Client: The surface my nanobody covers is a loop and its neighbouring helices on NrdI, a protein from Bacillota.

The target sequence is: MKIVYDSRTGLGKQFAQGLGYSCQSVDETLDTMCILVTRNVGLGKIPKTTKQFIKDYSHLIKGIVVNGNKRYGRFYCGAGKQIEAEYGLSVIRRIEGSGTPADALFVKEFIKKVAE

The starting nanobody is: QLQLVESGGGLVQAGGSLRLSCTASGFVNQEGWFRQGPGKEREFVASINVISGSTYYADSVKGRFTISRDNAKNTLYLQMNSLKSEDTAVYYCATMGNRAGSISKVEGYAYWGKGTRVTVSS

Backbone model:
């Protein structure tokens, strides 16, 4: 199990590094199952680097964490909803900034379940 | 072997309502409803992500149909309100299984029910 991050500001990378698993960038080759930590670009679009990673490794991605903006309520049609609709992958957690301890705990418990 | 069994289809007057059910015999992840009208190809109706709870609808059914799930019963529902004659079709439930791809495309779904017929009379 690895945590793969697609981060520009370092906040998603900080969240990924705090989970206690080996981490790598979306730009690196992957050879095991992963959780992908990604972000919105502009008005909730998927980063091009995340799109390419999904095309290459979708079968290894067990869950998606997205840096989302909860200010829009039910219409945060950001990268998370687009990823689910276009690729059938599951967004397991939406975080803001580098996330909270509750966010990290939730993702760690999810990893334990899928790794079994 | 995973089995999906639809029920709840029937004959209904335009403007009426029906609720479809689909019970799965095992684990499901992304579940959807598709339909096939007379002489038409199978088309997307609605989908729900079992993990996130997010729901997705074809434009033609938004505001009229509601997809939902009872996780304890492993049962998917489609509440169909304000039915129109163009809603006449065989309705299929499906799950993606180990596939990945667009939730609105047939090719993304590995397991299918046998379908339940809905006829909307005007």
């Amino acid at each position: 199990m690895k945590i793969v991050y697609d981060s520009r500001t370092g906040l998603g990378k900080q969240f990924a590094q705090g989970l206690g698993y080996s981490c790598q960038s979306v730009d690196e080759t992957l050879d095991t199952m992963c959780i992908l930590v990604t972000r919105n670009v502009g008005l909730g679009k998927i980063p091009k680097t995340t799109k390419q990673f999904i095309k290459d490794y979708s079968h290894l991605i067990k869950g998606i964490v997205v840096n989302g903006n909860k200010r829009y309520g039910r219409f945060y049609c950001g990268a998370g909803k687009q990823i689910e609709a276009e690729y059938g992958l599951s967004v397991i957690r939406r975080i803001e900034g580098s996330g909270t301890p509750a966010d990290a705990l939730f993702v760690k418990e999810f990893i334990k379940k899928v790794a079994e | 072997q995973l089995q999906l069994v639809e029920s709840g289809g029937g004959l209904v007057q335009a403007g009426g309502s029906l609720r479809l059910s689909c019970t799965a015999s095992g684990f499901v992840n992304q579940e959807g409803w598709f339909r096939q009208g007379p002489g038409k190809e199978r088309e997307f109706v609605a989908s729900i992500n079992v993990i996130s709870g997010s729901t997705y609808y074809a434009d033609s059914v938004k505001g009229r149909f509601t997809i939902s799930r009872d996780n304890a019963k492993n049962t998917l529902y489609l509440q169909m309100n304000s039915l129109k004659s163009e809603d006449t079709a065989v309705y299929y439930c499906a799950t993606m299984g180990n596939r990945a791809g667009s939730i609105s495309k047939v090719e993304g779904y590995a397991y299918w029910g046998k379908g339940t017929r809905v006829t909307v009379s005007s």

Consultant: Every structure and binding outcome here is computed, and nothing is measured. Numbering runs sequentially along each chain, without an antibody scheme.

Client: Each change is to the binder, and the starting nanobody is our first working design. What is the predicted consequence of tryptophan in place of Ala100?

Consultant: Decline, and a large one. Alanine only grazes the target's Ser58 and Tyr87, and with tryptophan no reliable binding pose emerges. The broad, rigid ring may not fit there.

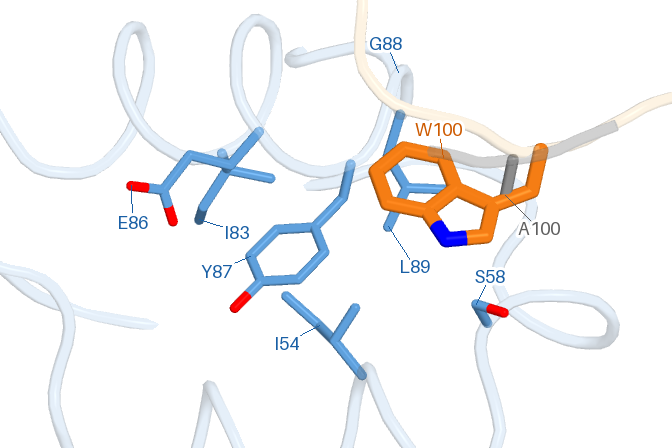
Tryptophan (orange) in place of Ala100 (gray), overlaid on the working design's pose, with target residues including Ser58, Tyr87 and Leu89 in blue. Dashes in these pictures mark polar contacts in a single prediction; the text follows the consensus of the predictions, so the two can differ.

Client: Can the variant with valine in place of Ala100 out-bind the working design?

Consultant: No, it is predicted to fall far short, with no dependable placement on the target. Valine is much smaller than tryptophan, so the trouble may be bulk near the backbone more than overall size.

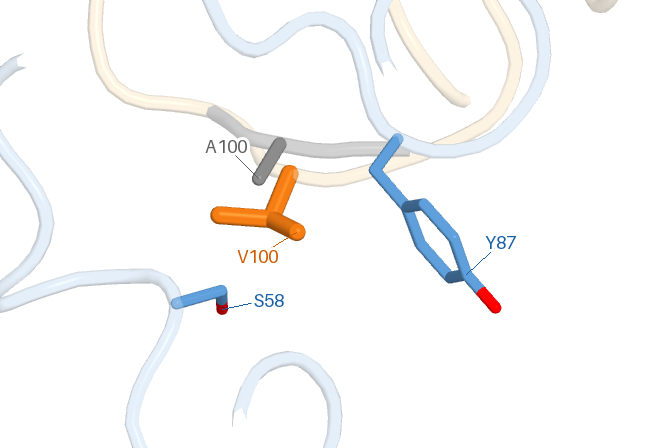
Valine in place of Ala100, overlaid on the working design's pose beside target Ser58 and Tyr87.

Client: Would switching to arginine in place of Tyr56 improve our hit?

Consultant: No, it is a large predicted setback. Tyrosine hydrogen-bonds to the target's Glu84 and rests against its Ala85. Arginine could in principle pair with glutamate, yet the complex becomes uncertain, suggesting that charge cannot replace the ring's fit.

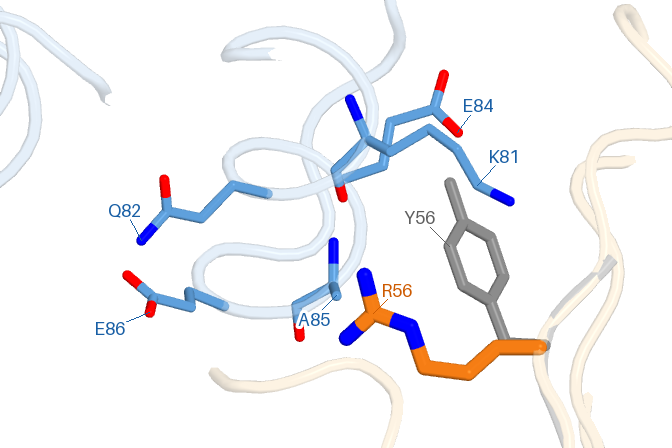
Arginine in place of Tyr56, overlaid near target Lys81, Glu84 and Ala85.

Client: What does isoleucine in place of Gly101 do to binding?

Consultant: It sharply weakens predicted binding. Glycine's backbone hydrogen-bonds to the backbone of target Tyr87 and Gly88, whereas the variant has no convincing pose. A branched side chain probably obstructs that close approach.

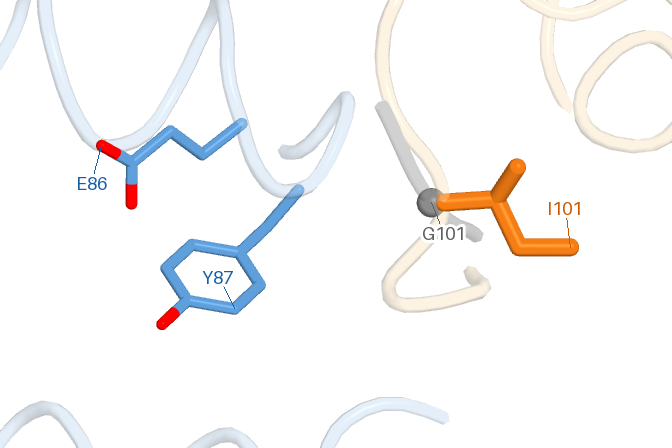
Isoleucine in place of Gly101, with target Glu86 and Tyr87.

Client: What's the outcome of glutamate in place of Thr55 together with valine in place of Ile103?

Consultant: A large reduction in predicted binding. Thr55 has no steady partner, while Ile103 both packs against target Ala85 and bonds to it backbone to backbone. The variant cannot be placed reliably. Shorter valine might loosen that packing, but neither change is isolated.

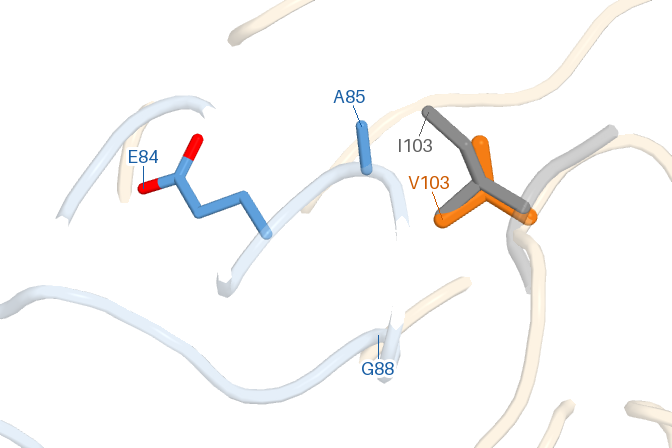
Valine in place of Ile103, with target Glu84, Ala85 and Gly88.

Client: Give me a verdict on tyrosine in place of Ser52.

Consultant: Decline, predicted to be steep. Serine hydrogen-bonds to target Glu84, and with tyrosine the docking is uncertain. Both carry a hydroxyl, but tyrosine's probably sits too far out to serve the same partner.

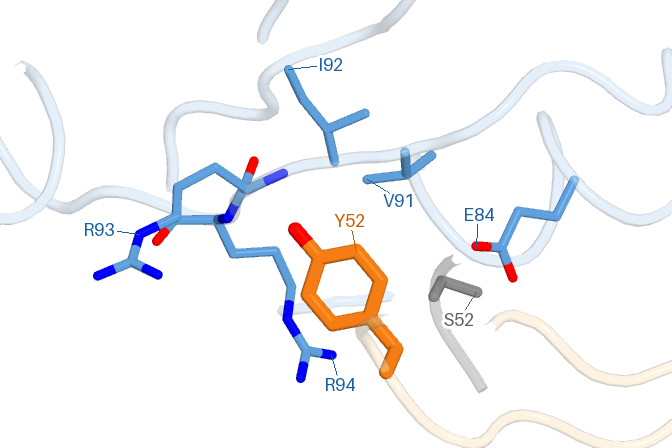
Tyrosine in place of Ser52, with target Glu84, Ile92 and Arg94.

Client: Can aspartate in place of Asn49, plus arginine in place of Tyr56, beat the working design?

Consultant: No, the pair falls far short in the predictions, with no trustworthy pose. Asn49 lies against target Glu84 and Ser90 and hydrogen-bonds to the latter. Aspartate might repel that glutamate, but the arginine is already damaging alone, so aspartate's share is unknown.

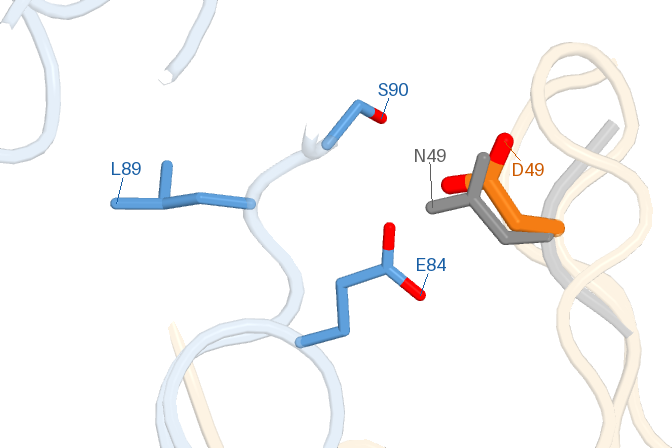
Aspartate in place of Asn49, overlaid near target Glu84, Leu89 and Ser90.

Client: Would adopting leucine in place of Ile51 improve our hit?

Consultant: No, expect a major setback. Isoleucine nestles against target Ser90, while the leucine variant finds no clear binding position. The two are alike in size and greasiness, so where the side chain branches may matter.

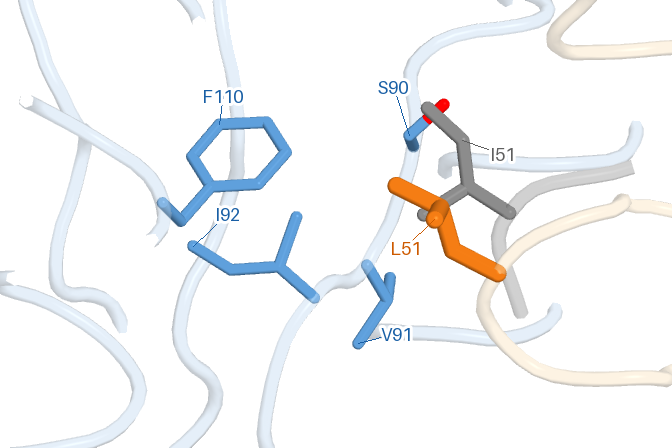
Leucine in place of Ile51, with target Ser90, Ile92 and Phe110.

Client: What does arginine in place of Ser54 do?

Consultant: It greatly weakens modelled binding. Serine is another hydrogen-bond partner of target Glu84, and arginine leaves the pose in doubt. Its length may crowd the site despite its complementary charge.

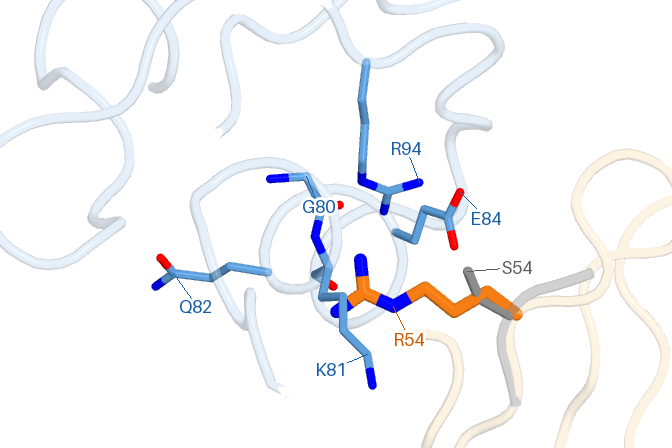
Arginine in place of Ser54, overlaid near target Lys81, Glu84 and Arg94.

Client: What's the outcome of tyrosines in place of both Asn49 and Ser52?

Consultant: A large computed reduction. The original residues both touch target Glu84, and the variant gives no credible complex. Tyrosine at 52 is harmful by itself, so this says little about a ring at 49.

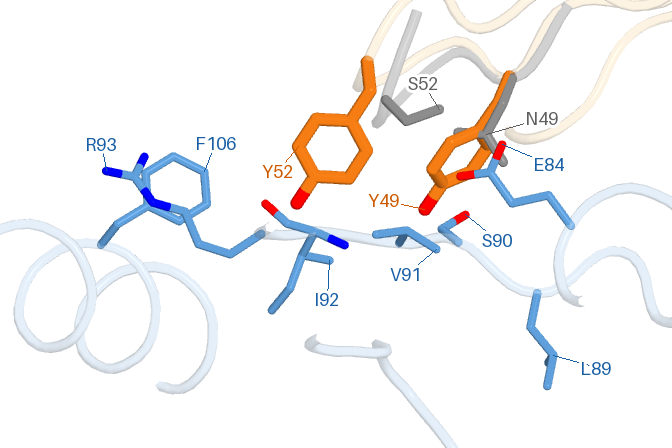
Tyrosines in place of Asn49 and Ser52, overlaid near target Glu84, Ser90 and Ile92.

Client: How would you sum up histidine in place of Tyr56?

Consultant: Decline, a severe one in the predictions, with no secure pose. Histidine keeps a ring and can hydrogen-bond, but may be too short to reach target Glu84 while covering Ala85 as tyrosine does.

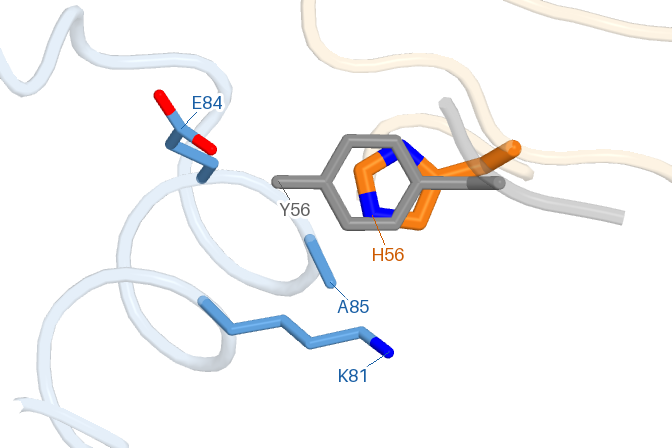
Histidine in place of Tyr56, with target Lys81, Glu84 and Ala85.

Client: Can lysine in place of Ala100 out-bind the working design?

Consultant: Yes, it is predicted to, and this variant becomes the working design. Where alanine only brushes the surface, lysine packs against target Leu89. Its flexible, unbranched stem may reach that hydrophobic partner in a way valine and tryptophan cannot. The binder's Ser54 loses its bond to target Glu84, so that bond appears dispensable here.

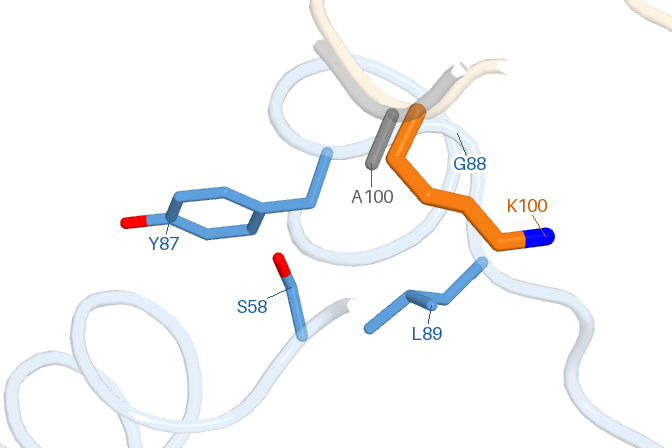
Lysine in place of Ala100, with target Ser58, Tyr87, Gly88 and Leu89.

Client: Would moving to leucine in place of Asn29 improve our hit?

Consultant: No, it is a large computed setback. Asparagine has no steady contact, whereas leucine meets target Phe110, and the binder's Asn98 gains a hydrogen bond to target Lys62. However, Ile51 comes off target Ser90, and Tyr56 off target Lys81. The new contacts may cost the binder its fit elsewhere.

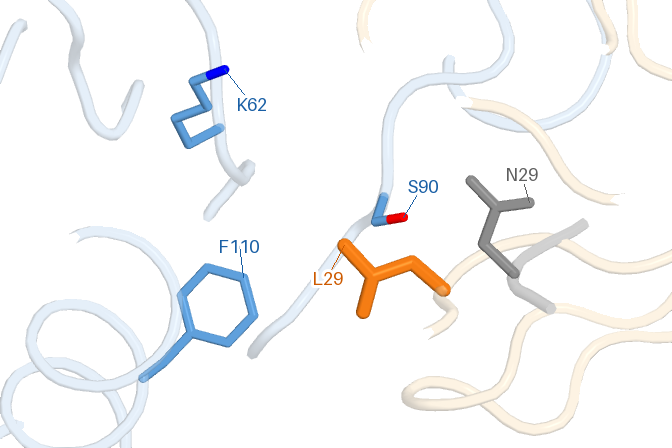
Leucine in place of Asn29, with target Lys62, Ser90 and Phe110.

Client: What does proline in place of Val106 do to binding?

Consultant: Nothing notable; predicted binding holds steady. Neither residue keeps contact with the target. The binder's Ile51 picks up packing against target Phe110 without evident benefit, and the working design retains valine.

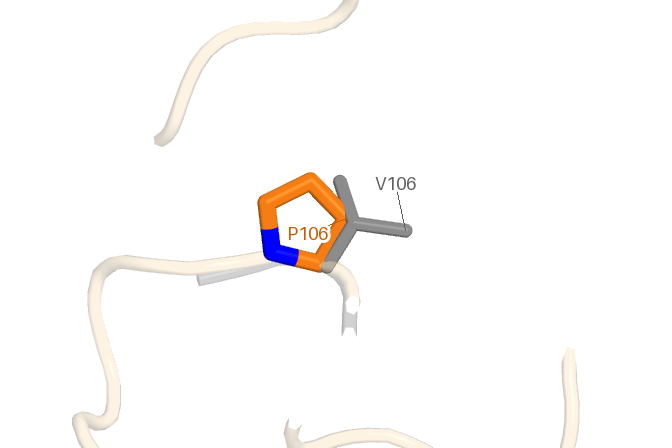
Proline in place of Val106, with no target residue close enough to draw.

Client: What's the outcome of asparagine in place of Ile51 with glutamate in place of Tyr56?

Consultant: A large predicted reduction, with no settled pose. In the working design, Ile51 lies against target Ser90 and Ile92, while Tyr56 covers target Lys81 and Ala85 and bonds to Glu84. Asparagine removes hydrophobic surface and glutamate puts one acid near another, so either could be responsible.

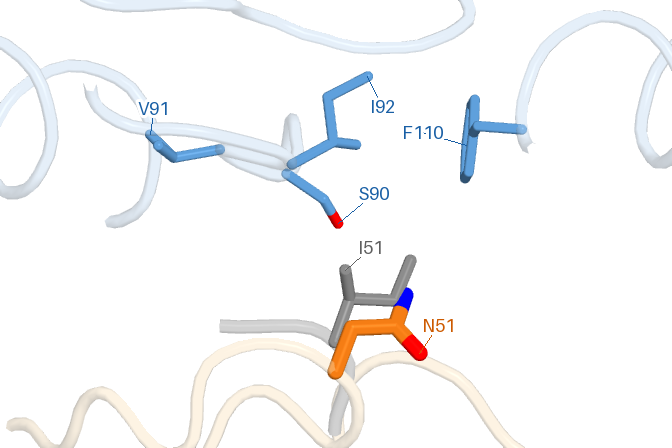
Asparagine in place of Ile51, overlaid near target Ser90, Ile92 and Phe110.

Client: What follows from phenylalanine in place of Asn49?

Consultant: Improvement, predicted to be large, so Phe49 joins Lys100 in the working design. The ring gives up asparagine's hydrogen bond to target Ser90 but spreads across target Glu84, Gly88 and Ser90. The binder's Ile51 trades target Ser90 for Phe106 and Phe110, Ser54 regains its bond to target Glu84, and Tyr56 leaves target Lys81. Broader nonpolar packing plausibly outweighs the lost bond.

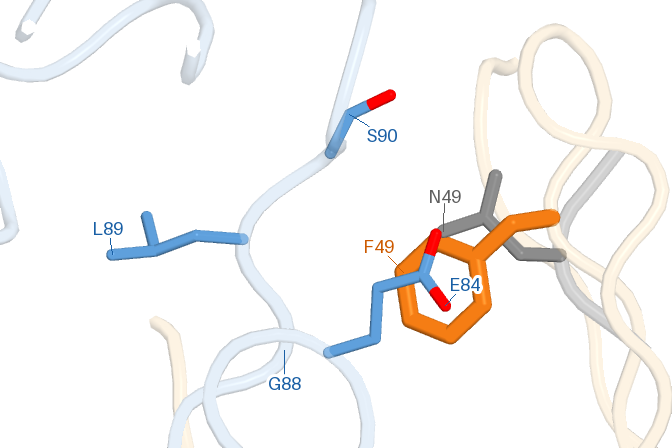
Phenylalanine in place of Asn49, with target Glu84, Gly88, Leu89 and Ser90.

Client: Can leucine in place of Asn29, together with proline in place of Ser102, out-bind the working design?

Consultant: Yes, the predictions say it can, and both changes are kept. Asn29 only skims target Ser90, whereas leucine packs against both Ser90 and Phe110. Proline, which has no backbone amide hydrogen, replaces serine's backbone bond to target Glu86 with packing on that residue. Leucine fares badly as a single change before Phe49 arrives, so its value may depend on that ring or on the proline. Neither new change can take sole credit.

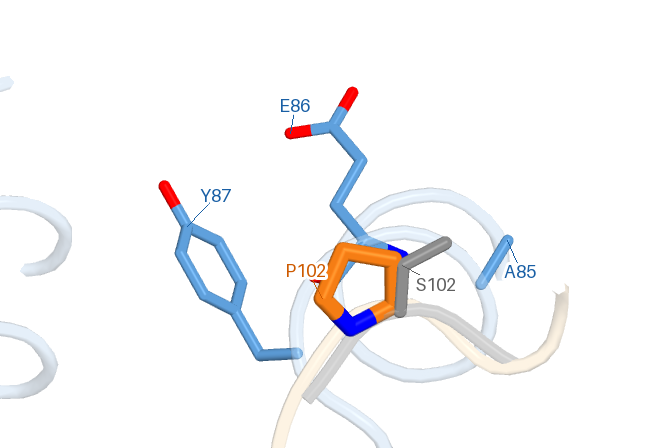
Proline in place of Ser102, with target Ala85, Glu86 and Tyr87.

Client: Which design comes out best overall?

Consultant: The one carrying Leu29, Phe49, Lys100 and Pro102. It is predicted to bind far better than the start, and its interface is modelled with confidence.

Its sequence is: QLQLVESGGGLVQAGGSLRLSCTASGFVLQEGWFRQGPGKEREFVASIFVISGSTYYADSVKGRFTISRDNAKNTLYLQMNSLKSEDTAVYYCATMGNRKGPISKVEGYAYWGKGTRVTVSS

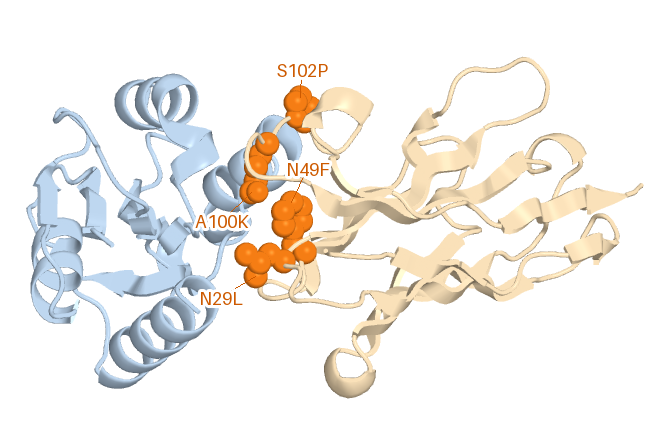
The final complex, with the target pale blue, the binder pale orange and side chains that differ from the start as orange spheres.

Client: So what does this target want from a binder?

Consultant: The predictions favor hydroxyl groups around target Glu84, supplied by small serines at binder positions 52 and 54 and tyrosine at 56. They also favor backbone pairing, with Gly101 against target Tyr87 and Gly88, and Ile103 against target Ala85.

Around those bonds, they favor well-shaped packing: phenylalanine at 49 over the target's loop, isoleucine at 51 against target Ile92, Phe106 and Phe110, and slender lysine at 100 along target Gly88 and Leu89. Leu29 and Pro102 help as a pair in that setting, while the binder's Phe27 and Met96 rest on target Lys113 and Gly88 respectively.

They disfavor bulky replacements at 52, 54 and 101, arginine or histidine at 56, valine or tryptophan at 100, and even leucine at 51. Near target Glu84, fit appears to count for more than an opposite charge.